# Nanobody mutations against a ribosomal protein/NADH dehydrogenase domain-containing protein

The target was a ribosomal protein/NADH dehydrogenase domain-containing protein from Mesangiospermae.

Target sequence: MFLLQLLNLLRFLYIQRPERVRVEMAWRGNLSRNLKELRVLFCQTSPASAQTREFVQKNYKDLKTLNPRFPILIRECSGVEPQLWARYDMGMEKSVYLEGLTEPQITKMLEELVKGGVAAKA

Starting nanobody (the binder), numbered sequentially like the target: QVQLQESGGGLVQAGGSLRLSCAASGSKVSESYMTWYRQAPGKQREWVATMDDEGTTNYASSVEGRFTLSRDNAKNTVYLQMNSLKPEDTAVYYCNLLSNLQRYWGQGTQVTVSS

Predicted starting complex, target first:
């Protein structure tokens, strides 16, 4: 009785979750697997960093929750240009300047950095 | 290698118009984020406008409604149409291409708006 009900519930939940949503969320859990460290640099007040500040506000908690032991370093410095930095195995690093990008575009840059770690391991 | 060549700068009276071009080689503008920056003497570089790889445009508030960013994928070129120009638009305008997490810069083209 309970096993059949549980199986029907699990089947229902699986069918209700679109495949595209699952794929788009999967990379967020892979920070600790693909990267050694993520740094986000920005100015607390400048307009050039406004979208990067929004990116941090929207995403930091979820990324940290999904990767609780992974270092995500938030570096707020006066006058700094907004940047993402990823550190990989063997001391390799990549970065991207974020000025002129919207928050969703910054999120896409992070996804590319995370996926680049998979390519580097291959 | 990615190379960018800006053109179309010059001297124009306030209220006039100019069209800047940025021709790219070594990467496709249709698969890149294309950005214009400008830098006036003694000032920090300022973001002007960005077109993403889907063709969506975004503008700095100081130029919105006056400047229009477009592209011609067949010529691998982006354009910045600058209308209702003001003396404060005087600057060197730089084209920038972002692809594969790398940014590439052109040499810049001078725009001078006289009052």
């Amino acid at each position: 009785m309970f096993l059949l009900q549980l199986l029907n519930l699990l089947r229902f939940l699986y069918i209700q979750r679109p495949e595209r949503v699952r794929v788009e969320m999967a990379w967020r859990g892979n920070l600790s697997r693909n990267l050694k460290e993520l740094r986000v640099l920005f100015c607390q007040t400048s307009p050039a960093s406004a979208q990067t500040r929004e990116f941090v506000q929207k995403n930091y908690k979820d990324l940290k929750t999904l990767n609780p032991r992974f270092p995500i370093l938030i570096r707020e410095c006066s006058g700094v240009e907004p940047q993402l930095w990823a550190r990989y195995d063997m001391g390799m690093e990549k970065s991207v300047y974020l000025e002129g990008l919207t928050e969703p575009q910054i999120t896409k840059m992070l996804e590319e950095l995370v996926k680049g770690g998979v390519a580097a391991k291959a | 290698q990615v190379q960018l060549q800006e053109s179309g700068g010059g001297l124009v009276q306030a209220g006039g118009s100019l069209r800047l071009s940025c021709a790219a080689s070594g990467s496709k503008v249709s698969e890149s984020y294309m950005t214009w920056y400008r830098q006036a003497p003694g000032k920090q570089r300022e973001w002007v406008a960005t077109m993403d790889d889907e063709g969506t445009t975004n503008y700095a508030s100081s130029v919105e409604g006056r400047f229009t960013l477009s592209r011609d994928n067949a010529k691998n070129t982006v354009y910045l149409q600058m209308n209702s120009l003001k003396p404060e638009d005087t600057a060197v305008y730089y084209c920038n291409l972002l692809s594969n997490l790398q940014r590439y810069w052109g040499q810049g083209t001078q725009v001078t708006v006289s009052s």

All structures and binding changes here were computed predictions, not experimental observations.

## E54→D

The first mutant shortened binder E54, a CDR2 residue with no lasting target contact. My guess from the prediction was that E54→D weakened binding. D54 found no steady partner either, so the contacts did not explain the drop. The starting design remained the running best.

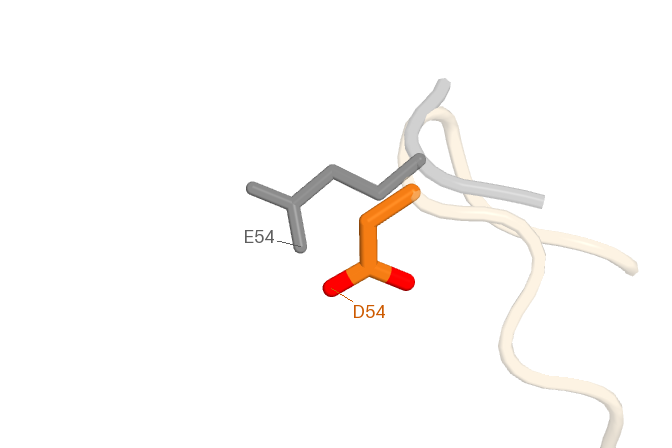
E54→D, with no target residue near enough to draw; close-ups show the old side chain in gray, the new in orange and target residues in blue. Dashes in these pictures mark polar contacts in a single prediction; some don't hold up in repeat predictions, and the text doesn't count them.

## L98→H

Binder L98, in CDR3, rested against target V96 on a strand. The L98→H variant was predicted to bind much less avidly than the running best. It could not be placed reliably on the target. A polar imidazole was probably a poor substitute for leucine beside a hydrophobic valine, and its flat shape may also have fitted badly.

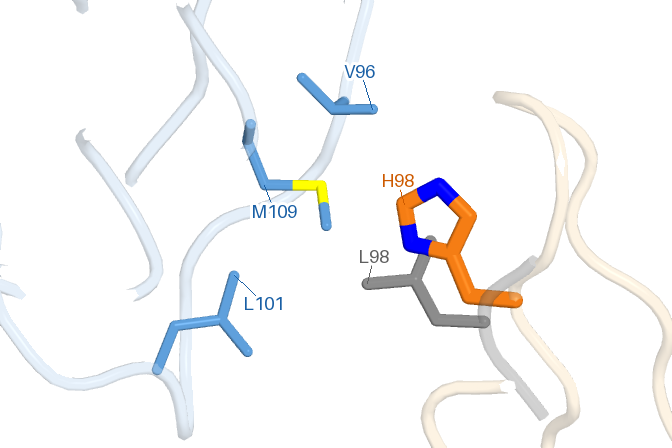
L98→H with target V96, L101 and M109.

## L98→F

This mutant put an aromatic hydrocarbon in place of binder L98, the neighbor of target V96. I flagged L98→F as probably far looser than the running best, going by the prediction. Again the binding position was uncertain. Phenylalanine preserved hydrophobicity, so the two results together suggested a space suited to leucine's size and branching rather than to a ring. L98 stayed.

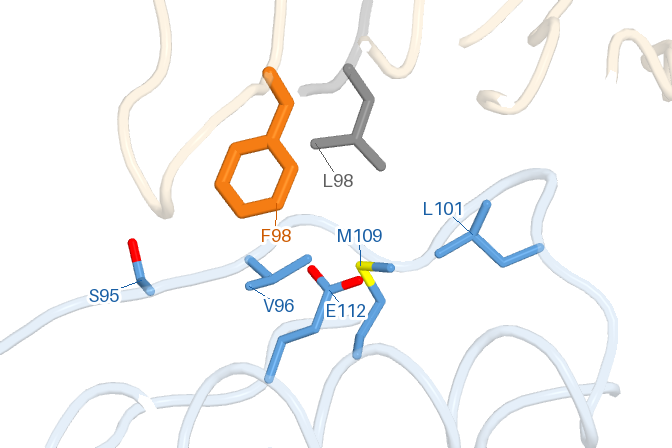
L98→F with target S95, V96, L101, M109 and E112.

## Y33→R

Binder Y33, in CDR1, lay against target loop residue L101 and helix residues Q105 and M109. My reading of the prediction was that Y33→R weakened binding.

R33 still touched target L101 and hydrogen-bonded to the target Y97 backbone, but the binder shifted. Binder Y37 gained a hydrogen bond to target E99, binder T50 settled against target G100, and binder N58 bonded to the G100 backbone. Meanwhile, binder R45 lost its salt bridge to target E81, and binder L98 and L101 both left target V96. The new polar contacts apparently did not repay the lost packing and charge pair, and Y33 was kept.

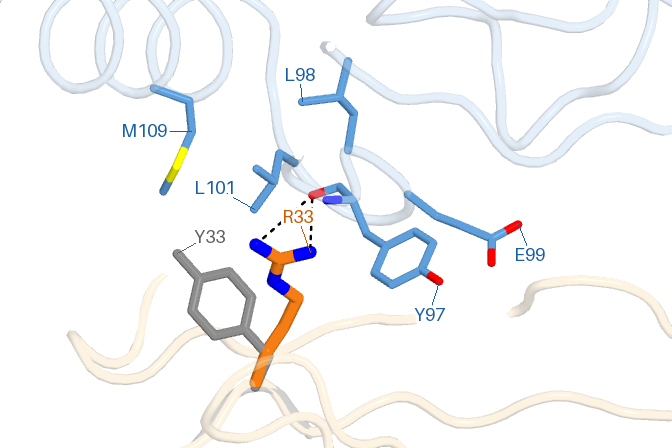
Y33→R with target Y97, L98, E99, L101 and M109, the old binder laid onto the new pose.

## R103→M

Binder R103, in CDR3, leaned on target Y97 and hydrogen-bonded to its backbone. The R103→M variant was expected to bind much less avidly than the running best.

M103 touched target V96 and Y97 but lacked the backbone bond. Binder R45 gained packing and a hydrogen bond with target Y97, while binder L101 lost target E112 and binder D53 came close to that like-charged residue. Methionine's side chain is a poor hydrogen-bond partner, so the missing bond was a plausible cause, perhaps compounded by repulsion. R103 stayed.

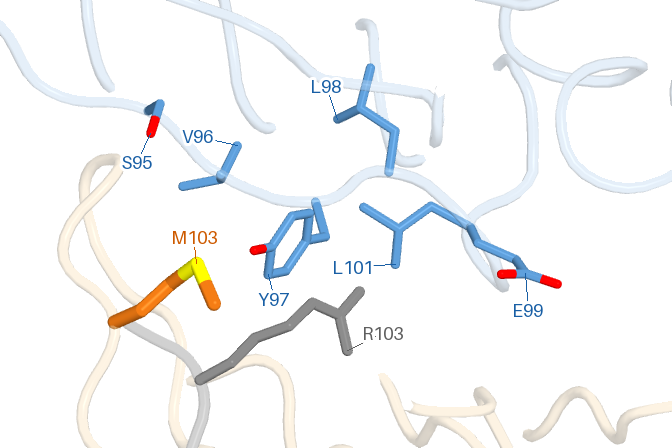
R103→M with target S95, V96, Y97, L98, E99 and L101.

## Y33→F, E54→D and R103→E

Three binder residues changed together: Y33, which touched target L101, Q105 and M109; E54, which had no steady partner; and R103, which held target Y97. I flagged the combination as far looser than the running best in the prediction. No dependable complex emerged, and the mutant was dropped. Removing a hydroxyl and reversing a charge could each have hurt, and E54→D had already fared worse alone, so the blame could not be assigned.

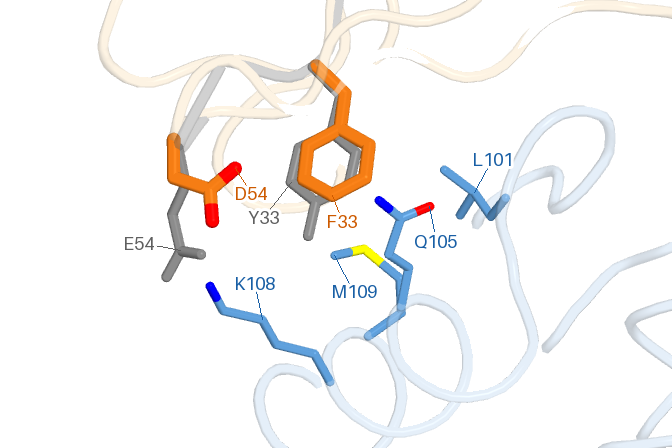
Y33→F and E54→D with target L101, Q105, K108 and M109, the mutant laid onto the earlier design's pose.

## N58→V

Binder N58, in CDR2, only grazed target loop residue T102. My guess from the modelling was that N58→V weakened binding. V58 sat more fully against T102, and binder R103 gained a hydrogen bond to the target E99 backbone. These added contacts did not account for the decline, though a polar amide may have suited this edge better. N58 was retained.

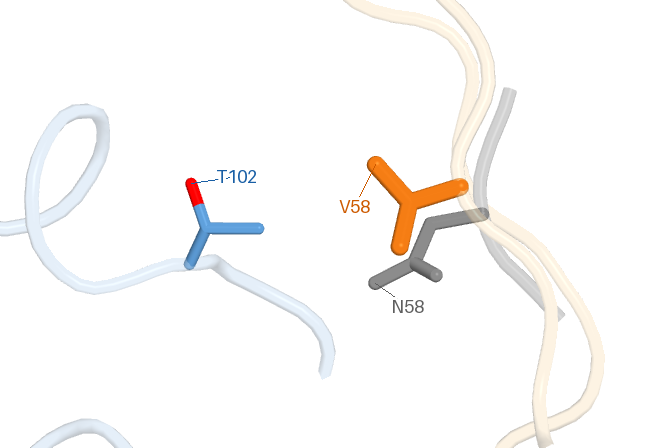
N58→V with target T102.

## T50→S

Binder T50, in CDR2, hydrogen-bonded to the backbone of target G100. The T50→S variant was predicted to bind far less avidly than the running best. Its placement on the target was unresolved. Serine kept the hydroxyl, which suggested that threonine's methyl group helped orient it or filled space beside the target loop. T50 stayed.

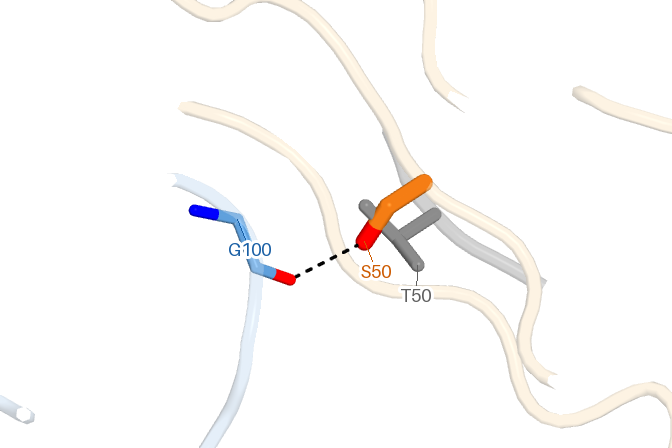
T50→S with target G100.

## L101→V

Binder L101, in CDR3, touched target V96 on the strand and M109, E112 and L113 on the helix. I flagged L101→V as probably tighter than the running best, on the computed result.

V101 kept all those partners. Binder L98 now reached target M109, binder R45 met target Y97, and the backbone of binder N100 hydrogen-bonded to target K94. The gains lay around the mutation, suggesting that valine let CDR3 settle differently while still covering the hydrophobic patch. This mutant became the running best.

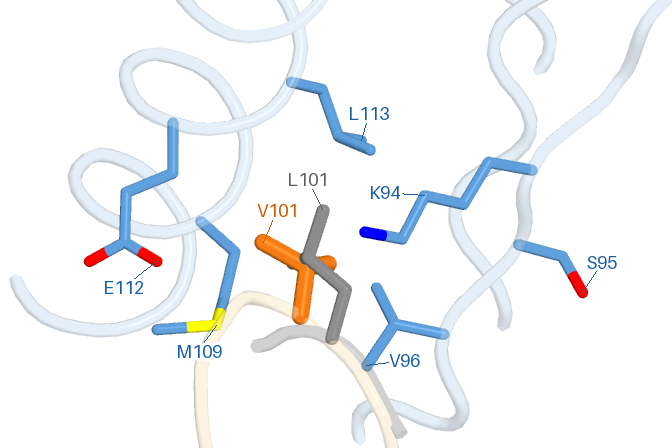
L101→V with target K94, S95, V96, M109, E112 and L113.

## K28→T

Binder K28, in CDR1, had no persistent contact with the target. My reading of the prediction was that K28→T left binding essentially unchanged. T28 also stayed clear of the target, consistent with a position whose charge and length mattered little. The mutation was not carried forward.

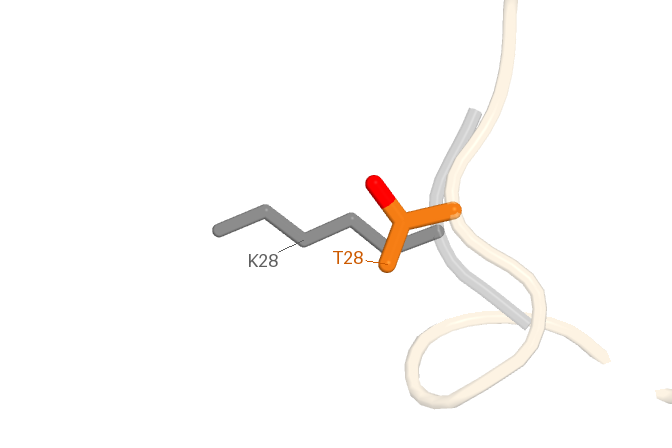
K28→T, with no target residue near enough to draw.

## Y33→W

In the running best, binder Y33 touched target L101 and Q105. The Y33→W variant was expected to bind much less avidly than that design. The modelling did not settle on a trustworthy complex. Aromatic character alone was apparently insufficient, and the wider indole may have crowded the space between the target's loop and helix. Y33 stayed.

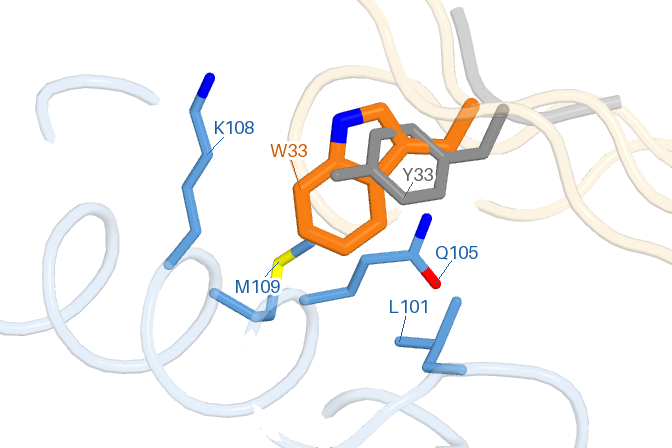
Y33→W with target L101, Q105, K108 and M109.

## Y33→S, D52→M and R103→S

This mutant replaced binder Y33, which lay against target L101 and Q105; D52 in CDR2, which hydrogen-bonded to target Q105; and R103, which engaged target Y97. I flagged it as far looser than the running best in the prediction. Its position on the target was unreliable, and it was discarded. The serines removed packing surface and methionine removed a carboxylate, but these effects could not be separated.

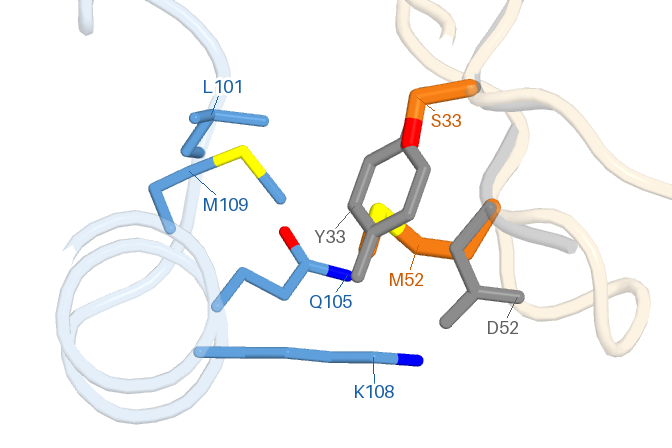
Y33→S and D52→M with target L101, Q105, K108 and M109, the mutant laid onto the earlier design's pose.

## Y33→L

Here an aliphatic side chain replaced binder Y33 beside target L101 and Q105. My guess from the prediction was that Y33→L greatly weakened binding. No convincing binding arrangement was found, so Y33 stayed. Arginine, tryptophan and leucine had now each fared worse alone, suggesting that the site favored tyrosine's particular shape, and possibly its hydroxyl, over bulk or hydrophobicity in general.

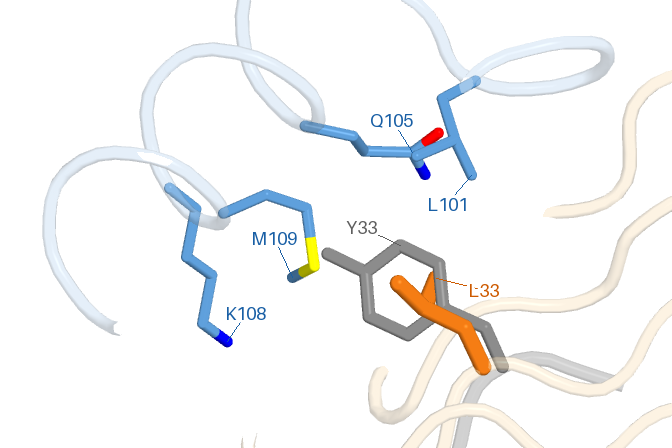
Y33→L with target L101, Q105, K108 and M109.

## R103→E

This time the charge of binder R103, still touching target Y97 and bonded to its backbone, was reversed alone. The R103→E variant was predicted to bind far less avidly than the running best. The complex could not be defined with confidence. Glutamate's side chain cannot normally donate a hydrogen bond, and it may also have been repelled by nearby target E99. R103 was kept.

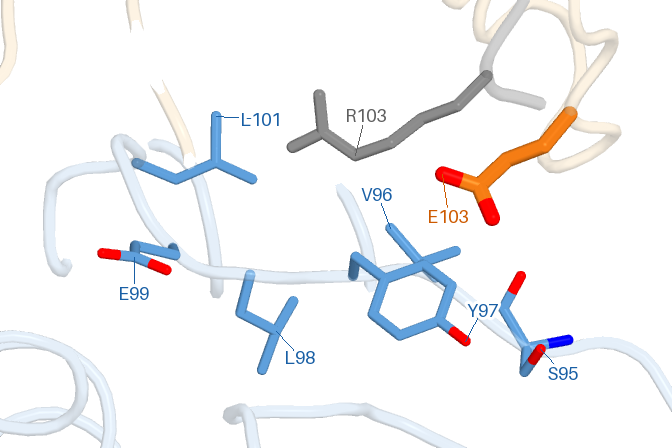
R103→E with target S95, V96, Y97, L98, E99 and L101.

## E54→D, V101→F and R103→Y

Binder E54 still lacked a steady partner, V101 covered target V96, M109, E112 and L113, and R103 held target Y97. I flagged the mutant changing all three as probably tighter than the running best, according to the prediction.

D54 formed a salt bridge with target K108. F101 kept valine's partners and added target K94, while Y103 lay against target V96 and Y97 and preserved the Y97 backbone bond. Binder N58 gained hydrogen bonds to target Q105 and the G100 backbone. Against this, binder D53 approached the like charge of target E112, binder Y33 left target Q105, binder Y37 lost its bond to the target E99 backbone, and the salt bridge from binder R45 to target E81 broke.

Broader aromatic coverage of the strand and the new polar contacts plausibly outweighed the losses, though no single mutation could be credited. E54→D had fared worse alone, so its role seemed to depend on context. Position 103 evidently did not require a positive charge here. All three mutations entered the running best.

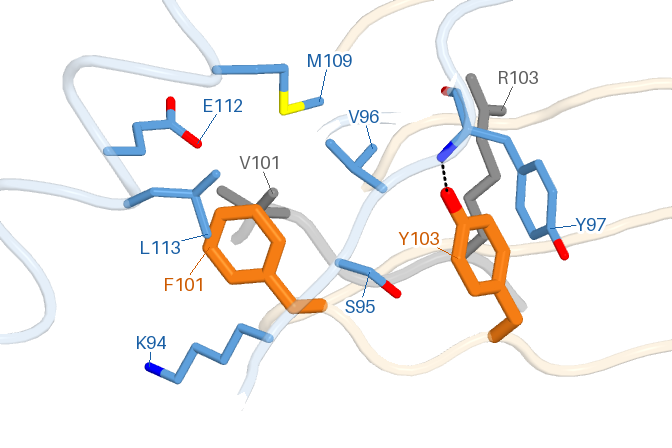
V101→F and R103→Y with target K94, S95, V96, Y97, M109, E112 and L113.

## N58→D, F101→W and Y103→Q

Binder N58 now bonded to target G100 and Q105, F101 spanned the target's strand and helix, and Y103 covered target V96 and Y97. My reading of the prediction was that these three mutations together greatly weakened binding. The mutant had no reliable placement and was set aside. Aspartate removed an amide donor, tryptophan added bulk and glutamine gave up a ring; any of these could have contributed.

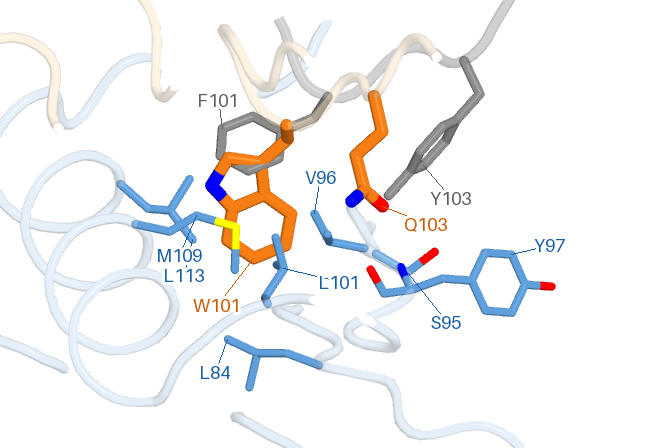
F101→W and Y103→Q with target L84, S95, V96, Y97, L101, M109 and L113.

## T56→Q

Binder T56, in CDR2, just brushed target Q105. The T56→Q variant was predicted to bind more avidly than the running best. Q56 also made only marginal contact with Q105, but binder R45 regained its salt bridge to target E81. The effect may have been indirect, since the local contacts did not explain it. This mutant became the running best.

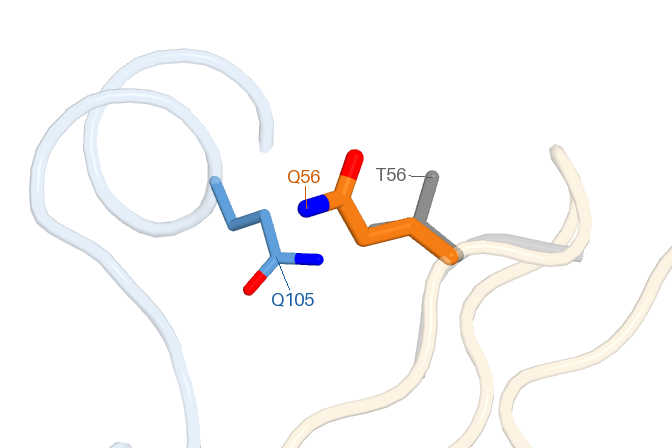
T56→Q with target Q105.

## The final design and what the predictions favored

The best design overall carried E54→D, T56→Q, L101→F (by way of valine) and R103→Y. It was predicted to bind far better than the start, with a confidently modelled interface.

Final sequence: QVQLQESGGGLVQAGGSLRLSCAASGSKVSESYMTWYRQAPGKQREWVATMDDDGQTNYASSVEGRFTLSRDNAKNTVYLQMNSLKPEDTAVYYCNLLSNFQYYWGQGTQVTVSS

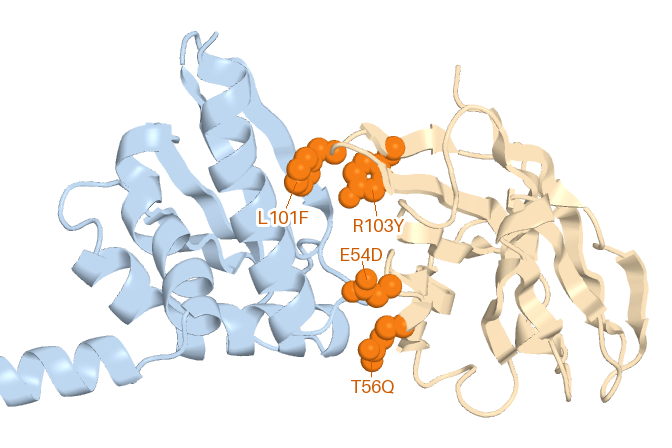
The whole final complex, with the target in pale blue, the binder in pale orange and side chains that differ from the start as orange spheres.

The predictions favored hydrophobic coverage of the patch around target V96, M109 and L113. Valine at binder 101 served, as did phenylalanine with its accompanying mutations. Binder 103 did best with a side chain able to lie against target Y97 and donate a hydrogen bond to its backbone, as arginine and tyrosine could. Tyrosine was preferred at binder 33, against target L101 and M109.

Around that center, the favored design matched the target's polar groups. Binder D53 and D54 paired with target K108, binder D52 and N58 bonded to target Q105, and N58 also held the target G100 backbone. In the framework, binder R45 paired with target E81, and binder W47 covered target E99 and G100. Glutamine was favored over threonine at binder 56, for unclear reasons.

The predictions argued against rings at binder 98, serine at 50, valine at 58, methionine or glutamate at 103, and every tested replacement of Y33. Additional contacts were not enough by themselves: the target appeared to want side chains that fitted closely while preserving the hydrogen bonds to its backbone.